Student: The target is a C40 family peptidase: MTRAAATVEPPPPPAPVQASAPPPEPTPAAGSPVGAAAVAAAKSQLGTPYVWGGAAPGGFDCSGLTSWAYRQAGLEIPRVAADQTVGRQVSYQELQPGDLVLWSGHAAMYAGDGMIIEAGSPVQMNPVRTENLGMTFRGFWRPTG

The starting minibinder is: SKEEVKQKILKVIKQVYSPKEAERIFNTFYSGAKAGDLLPMYMLTDEFFDEYYLEQKRKHPGKSVEELEAEAEKAAREALDLMEEQVELIEAQ

Co-folded model of the target and the binder:
């Protein structure tokens, strides 16, 4: 068995995974400076309350957090989650800090180390996932390309 | 009543969802609210916003993003207000 052939799964399965190993982490890689800066900006807002329609410190909704964070990093991405499928779609194994994790109604940002940061209630970090309340998963997206 | 508000919620979200999907969305919201967890309410309202936005964008490709956002926000606000009314009825028990 080679390291290149280590049978890590693609993105975490949507189906229940009973007692099985946790989803394999993405391959570690240095992200872009913009992506890293966006993650740092989002992390500075940990604990901020969820506010429907919020897009600034003091209160965020999902895509308000991601768009605000990228603006702090010098890159404009759309405010509406439905439009945040921008740049390049990446695989789970390619995830780098700053990549967006998108659903039909939710947006999160990959923070590295198998974690996302998201405007839950409050802004918080959770393990990366592809299931979210039955929403359609729209993929992983790298705004910087 | 809770049933009347449920039917109003379903009517609003059926603008973009099938009856089966609208029922699933309501039940997910309602289960969360019964347990004191309102995050599903906000996230599912965001899903409705997105689907409404995308449907209007498809039907009216000449509308600006700002106009589409305002229209989707108005529709989603109606759904959210009704869901919050439902939460109040749940909490009054």

Where do they meet?

Tutor: Binder helix 3 lies across the target's aromatic Tyr50 and Trp52, nonpolar Val80, Ala82, Leu133 and Met135, and charged Asp83 and Arg138. Helix 4 helps cover target Trp52. All structures and outcomes here are computed predictions, plausible but unmeasured.

Student: On the binder, what do Met41Phe, Glu47Tyr and Leu68Ile do?

Tutor: Only Glu47 starts in steady contact, hydrogen-bonding to target Ser104 and touching Met135. The mutant is expected to be a weaker binder. Tyr47 reaches target Pro12 through Pro14 and the binder shifts, perhaps to accommodate the ring.

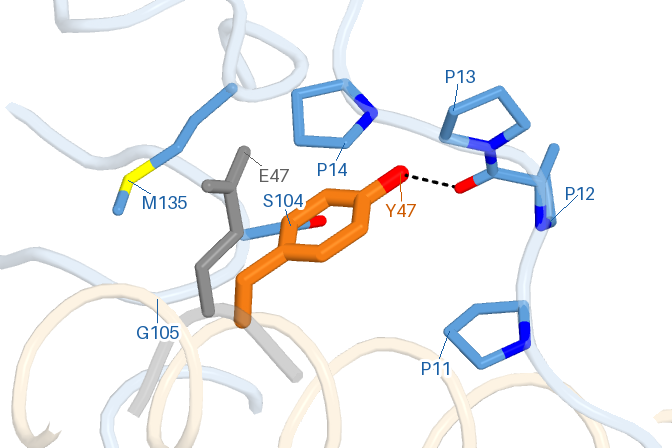
Glu47Tyr (old side chain gray, new orange) near target Pro12, Ser104 and Met135 (blue). In every panel, a dashed line is a polar contact in that particular model; the text follows the consensus of the predictions, so the two can differ.

Student: And Thr45Ile, Glu51Gln and Leu80Val?

Tutor: Thr45 and Leu80 touch target Trp52, while Glu51 pairs with target Arg138. These mutations are expected to reduce affinity. Ile45 keeps its contact, but the salt bridge goes and the shorter valine loses Trp52, possibly leaving that ring less covered.

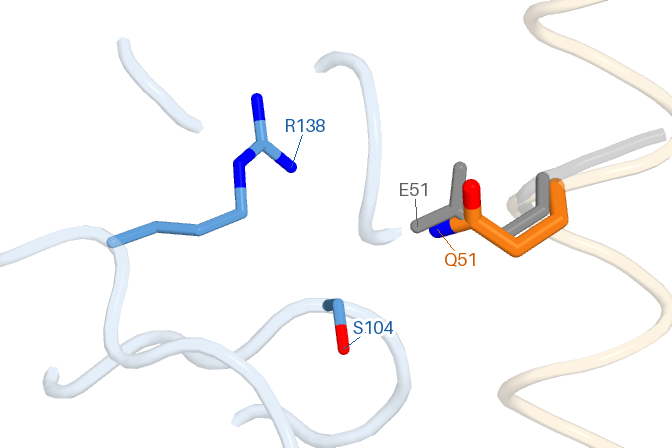
Glu51Gln with target Ser104 and Arg138.

Student: What about Pro40Val, Met43Gln and Thr45Trp?

Tutor: Pro40 grazes target Leu133, Met43 rests against target His106 and Leu133, and Thr45 meets target Trp52. The set is predicted to destabilize the complex greatly. Gln43 keeps only Leu133, Trp45 hardly reaches Trp52, and the binder shifts, so tryptophan may be too bulky here.

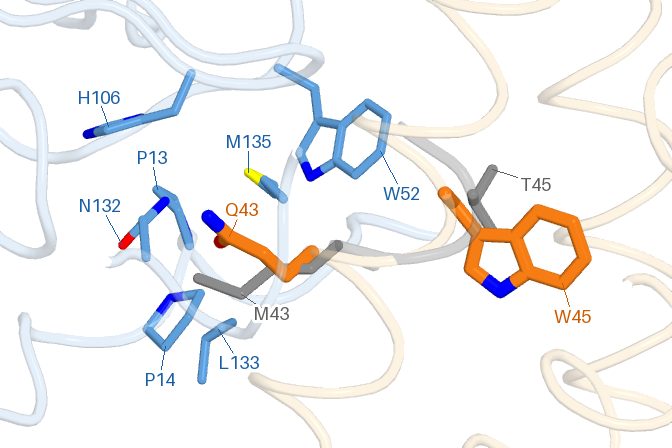
Met43Gln and Thr45Trp with target Trp52, His106 and Leu133.

Student: Leu39Glu, Leu54Glu and Glu73Gln?

Tutor: Leu39 sits against target Tyr50, Gly120 and Ser121, Leu54 against target Ala82, and Glu73 against target Trp52. A weaker binder is expected. Glu39 retains only Gly120, and Glu54 lies near target Asp83, suggesting lost packing plus charge repulsion.

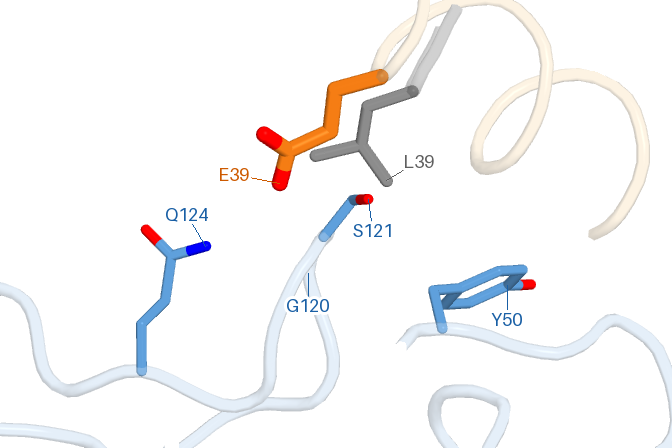
Leu39Glu with target Tyr50, Gly120 and Ser121.

Student: How do Ser31Arg, Glu47Met and Arg77Lys fare?

Tutor: Ser31 has no lasting contact, Glu47 bonds to target Ser104, and Arg77 lies on target Trp52. The mutations are expected to reduce affinity sharply. Met47 touches target Met135 but loses the hydrogen bond, and Lys77 only brushes Trp52. Either loss could matter.

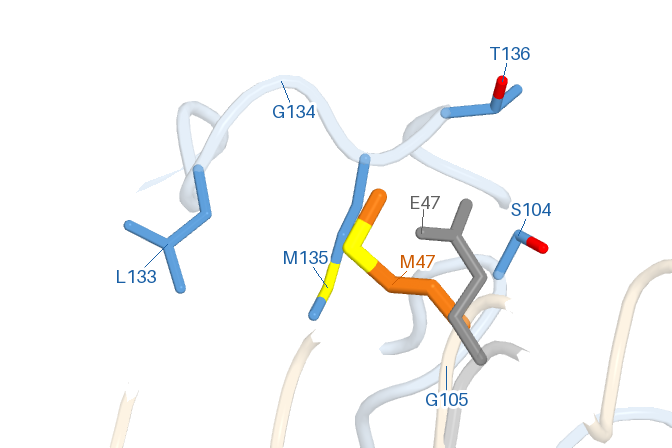
Glu47Met with target Ser104 and Met135.

Student: And Gly32Ala, Met43Glu and Glu69Ile?

Tutor: Gly32 has no steady partner, Met43 touches target His106 and Leu133, and Glu69 touches target Val80. This set is predicted to stabilize the complex, and the mutant becomes the working design. Those contacts persist, Glu43 adds a hydrogen bond to target Asn132, and binder Leu44 meets Leu133. The new bond may help, though no mutation is isolated.

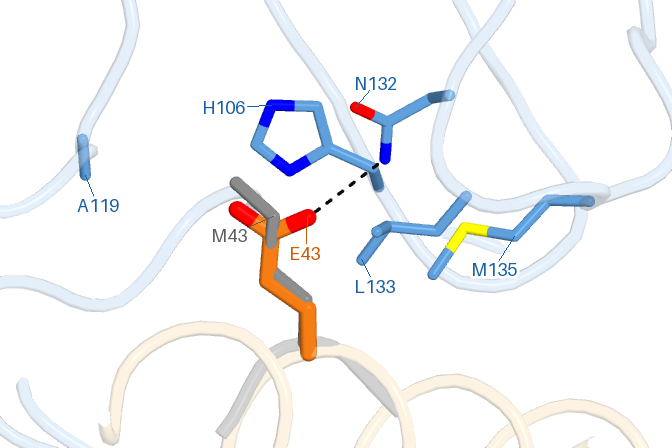
Met43Glu with target His106, Asn132 and Leu133.

Student: From there, Leu39Thr, Asp46Leu and Asp50Val?

Tutor: Leu39 touches target Tyr50 and Gly120, Asp46 hydrogen-bonds to target Tyr50 and Trp52, and Asp50 pairs with target Arg138. A much weaker binder is expected. It cannot be placed reliably, perhaps because leucine and valine cannot replace the aspartates' polar bonds.

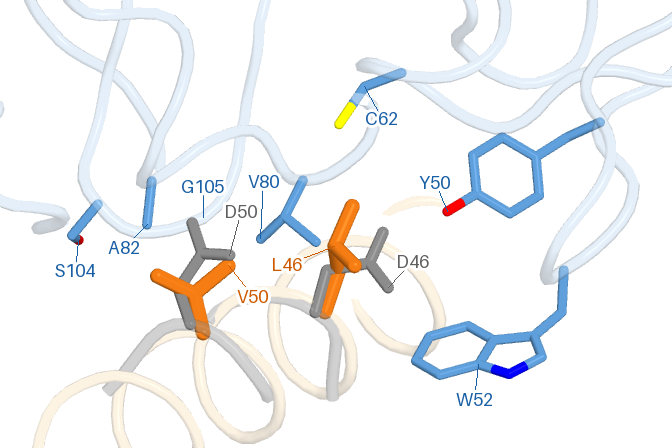
Asp46Leu and Asp50Val with target Tyr50, Trp52 and Ala82.

Student: What of Arg24Glu, Glu47Met and Ala76Glu?

Tutor: Arg24 skims target Leu133 and Gly134, Glu47 bonds to target Ser104, and Ala76 touches target Trp52. Together the mutations are predicted to destabilize the complex severely. The binder moves, Met47 loses the bond, and Glu76 trades Trp52 for a salt bridge with target Arg3, apparently a poor exchange.

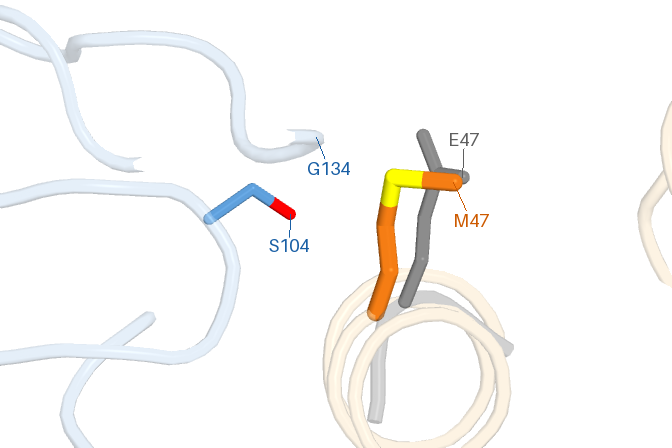
Glu47Met with target Ser104 and Gly134.

Student: Leu39Val, Glu51Gln and Lys57Arg?

Tutor: Leu39 contacts target Tyr50 and Gly120; Glu51 and Lys57 pair with target Arg138 and Asp83, respectively. Reduced affinity is expected. Arg57 keeps its bridge, but Gln51 does not, and Val39 touches only target Ser121. Valine may be too short here.

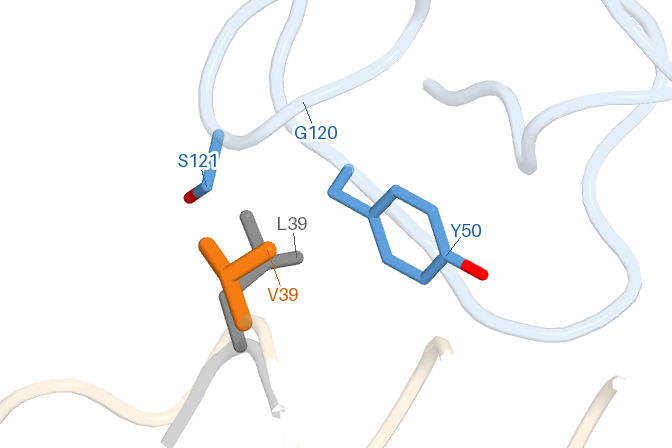
Leu39Val with target Tyr50, Gly120 and Ser121.

Student: What happens with Phe49Trp, Tyr53Phe and Lys57Ile?

Tutor: Both original rings lie against target Val80, and Tyr53 and Lys57 bond to target Asp83. The mutant is expected to be a far weaker binder, and its placement is uncertain. Removing both partners of Asp83 could be responsible, as could the larger ring.

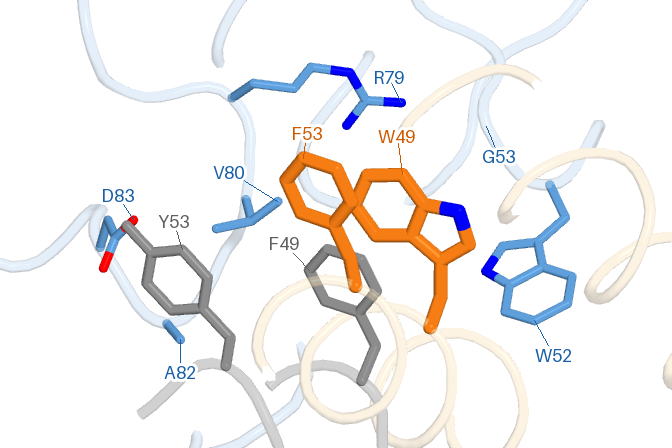
Phe49Trp and Tyr53Phe with target Val80 and Asp83.

Student: And Tyr42His, Glu43Gln and Glu91Arg?

Tutor: Tyr42 nestles against target Tyr50 and Trp52, Glu43 bonds to target Asn132, and Glu91 lacks steady contact. The changes are expected to reduce affinity greatly. His42 loses both rings and Gln43 loses the bond, probably loosening two anchors at once.

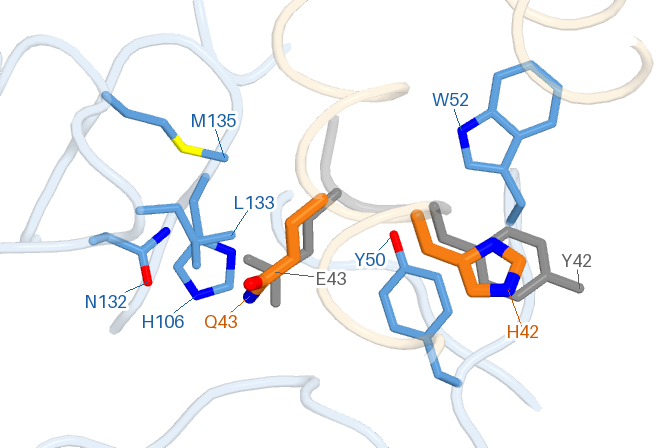
Glu43Gln and Tyr42His with target Tyr50, Trp52 and Asn132.

Student: How about Tyr42Phe, Asp50Asn and Leu54Ile?

Tutor: Tyr42 touches those same rings, Asp50 and Leu54 touch target Ala82, and Asp50 also pairs with target Arg138. Predicted affinity is about unchanged, so the working design stays. Phe42 and Ile54 preserve the packing, suggesting the tyrosine hydroxyl is dispensable. Asn50 swaps the salt bridge for a bond to Ala82's backbone.

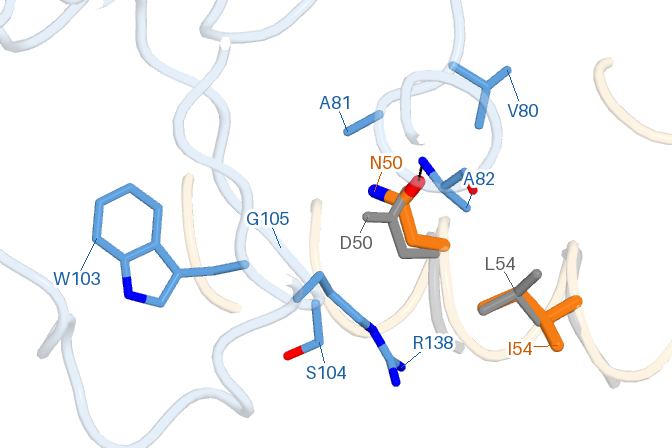
Asp50Asn and Leu54Ile with target Ala82 and Arg138.

Student: Tyr42Ile, Leu44Met and Leu80Tyr?

Tutor: Tyr42 and Leu80 help cover target Trp52, and Leu44 meets target Leu133. This combination is predicted to destabilize the complex substantially. The binder shifts, Ile42 merely grazes target Tyr50, and the other two lose steady contact. Shape seems to matter as well as hydrophobicity.

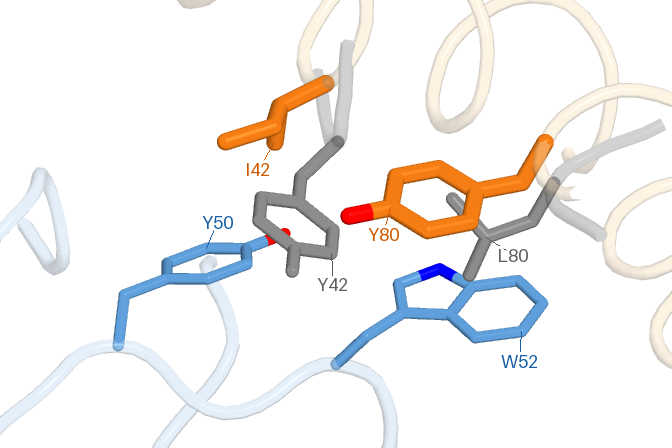
Tyr42Ile and Leu80Tyr with target Tyr50 and Trp52.

Student: What do Leu39Ser, Glu43Ile and Asp46Glu do?

Tutor: Leu39 touches target Tyr50, Glu43 bonds to target Asn132, and Asp46 bonds to target Tyr50 and Trp52. A far weaker binder is expected. Ser39 bonds to target Ser121 instead, and Ile43 offers only packing. Glu46 loses the Trp52 bond and presses against target Asp61, where repulsion is plausible.

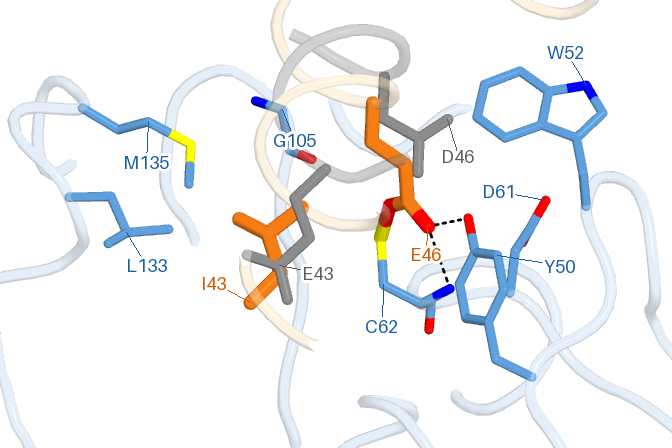
Asp46Glu and Glu43Ile with target Tyr50, Trp52, Asp61 and Leu133.

Student: And Asp46Asn alone?

Tutor: Asp46 bonds to target Tyr50 and Trp52 beside the target's negative Asp61. The mutation is expected to enhance affinity and joins the working design. Asn46 keeps both bonds and touches target Gly105. The similarly sized neutral amide probably relieves the repulsion.

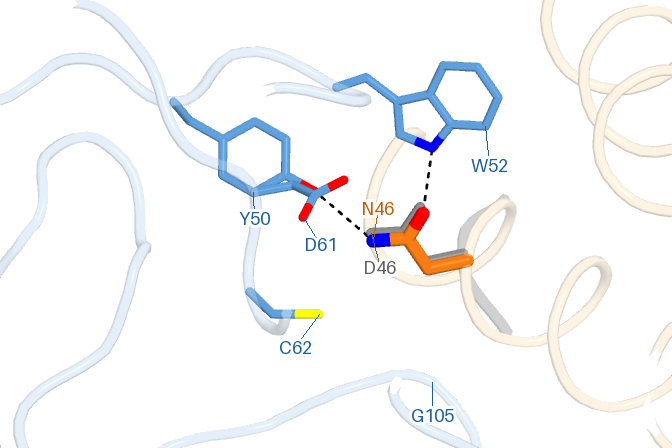
Asp46Asn with target Tyr50, Trp52, Asp61 and Gly105.

Student: Lys2Met, Tyr17Leu and Phe49Leu?

Tutor: Only Phe49 has a steady partner, target Val80. The mutant is expected to be a stronger binder, and all three mutations carry forward. Leu49 only brushes target Trp52 and Val80, while binder Tyr42 gains target Val8. Other contacts come and go, without clearly explaining the gain.

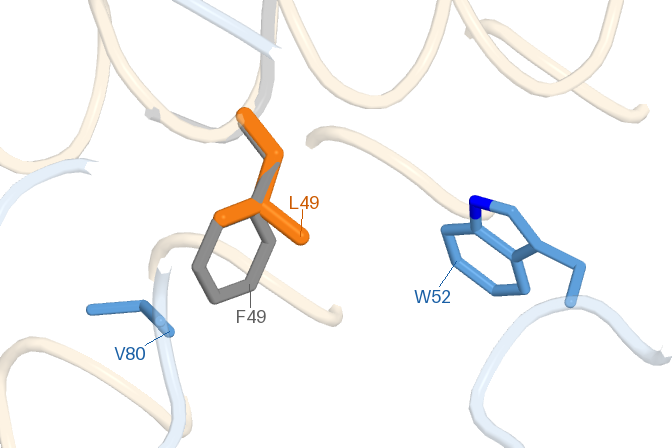
Phe49Leu with target Trp52 and Val80.

Student: What about Glu51Thr?

Tutor: Glu51 now bonds to target Ser104 and pairs with target Arg138. Little change in affinity is expected, and the mutation is not kept. Thr51 loses both contacts, so they seem to contribute little here.

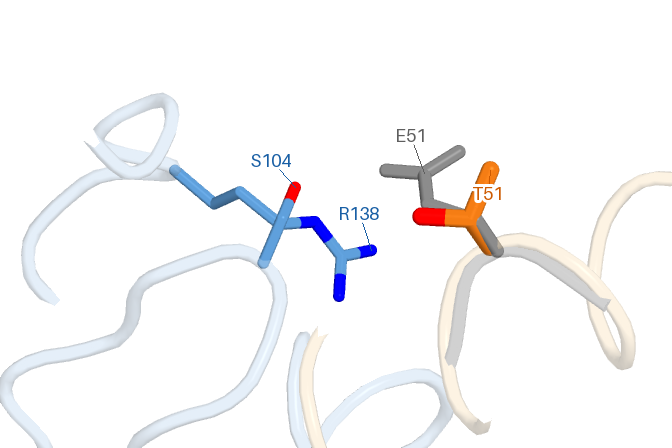
Glu51Thr with target Ser104 and Arg138.

Student: And Glu73Arg?

Tutor: Glu73 only skims target Trp52. The complex is predicted to be about as stable, and the working design stands. Arg73 approaches the like-charged target Arg79, perhaps tolerated because water screens the charges.

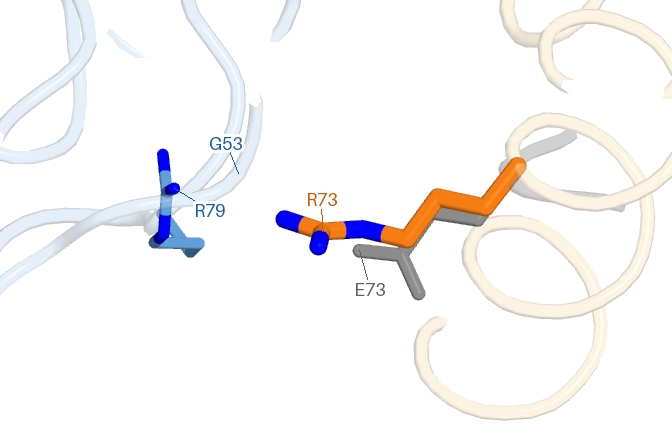
Glu73Arg with target Gly53 and Arg79.

Student: Which design comes out best overall?

Tutor: It carries Lys2Met, Tyr17Leu, Gly32Ala, Met43Glu, Asp46Asn, Phe49Leu and Glu69Ile. With a confidently modelled interface, it is expected to be a far stronger binder than the start: SMEEVKQKILKVIKQVLSPKEAERIFNTFYSAAKAGDLLPMYELTNEFLDEYYLEQKRKHPGKSVEELIAEAEKAAREALDLMEEQVELIEAQ

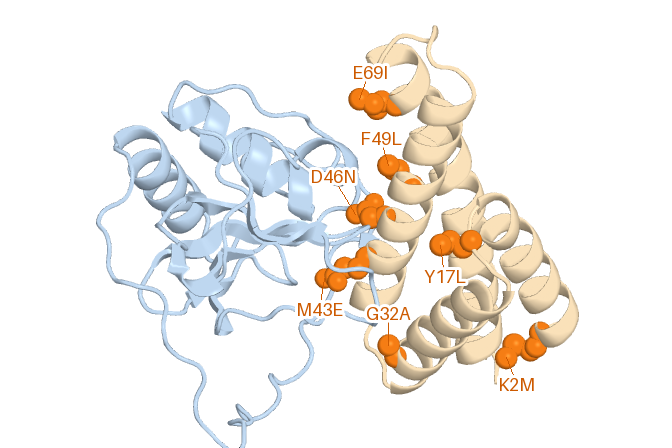
The final complex, with the target pale blue, the binder pale orange and changed side chains as orange spheres.

Student: So what does this target want from a binder?

Tutor: The predictions favor a neutral hydrogen-bonding amide at binder position 46, serving target Tyr50 and Trp52 without repelling Asp61. That is the only gain traced to a single mutation. Grouped mutations suggest surrounding those rings with leucine at 39, tyrosine or phenylalanine at 42, and the binder's Thr45, Ala76, Arg77 and Leu80. They also favor glutamates at 43 and 47, facing target Asn132 and Ser104, and binder Tyr53 and Lys57 as polar partners for target Asp83.

Binder positions 51 and 73 look more tolerant, and 50 accepts aspartate or asparagine. The predictions argue against shorter or polar residues at 39, histidine or isoleucine at 42, methionine or tyrosine at 47, and acidic side chains beside target Asp61 or Asp83.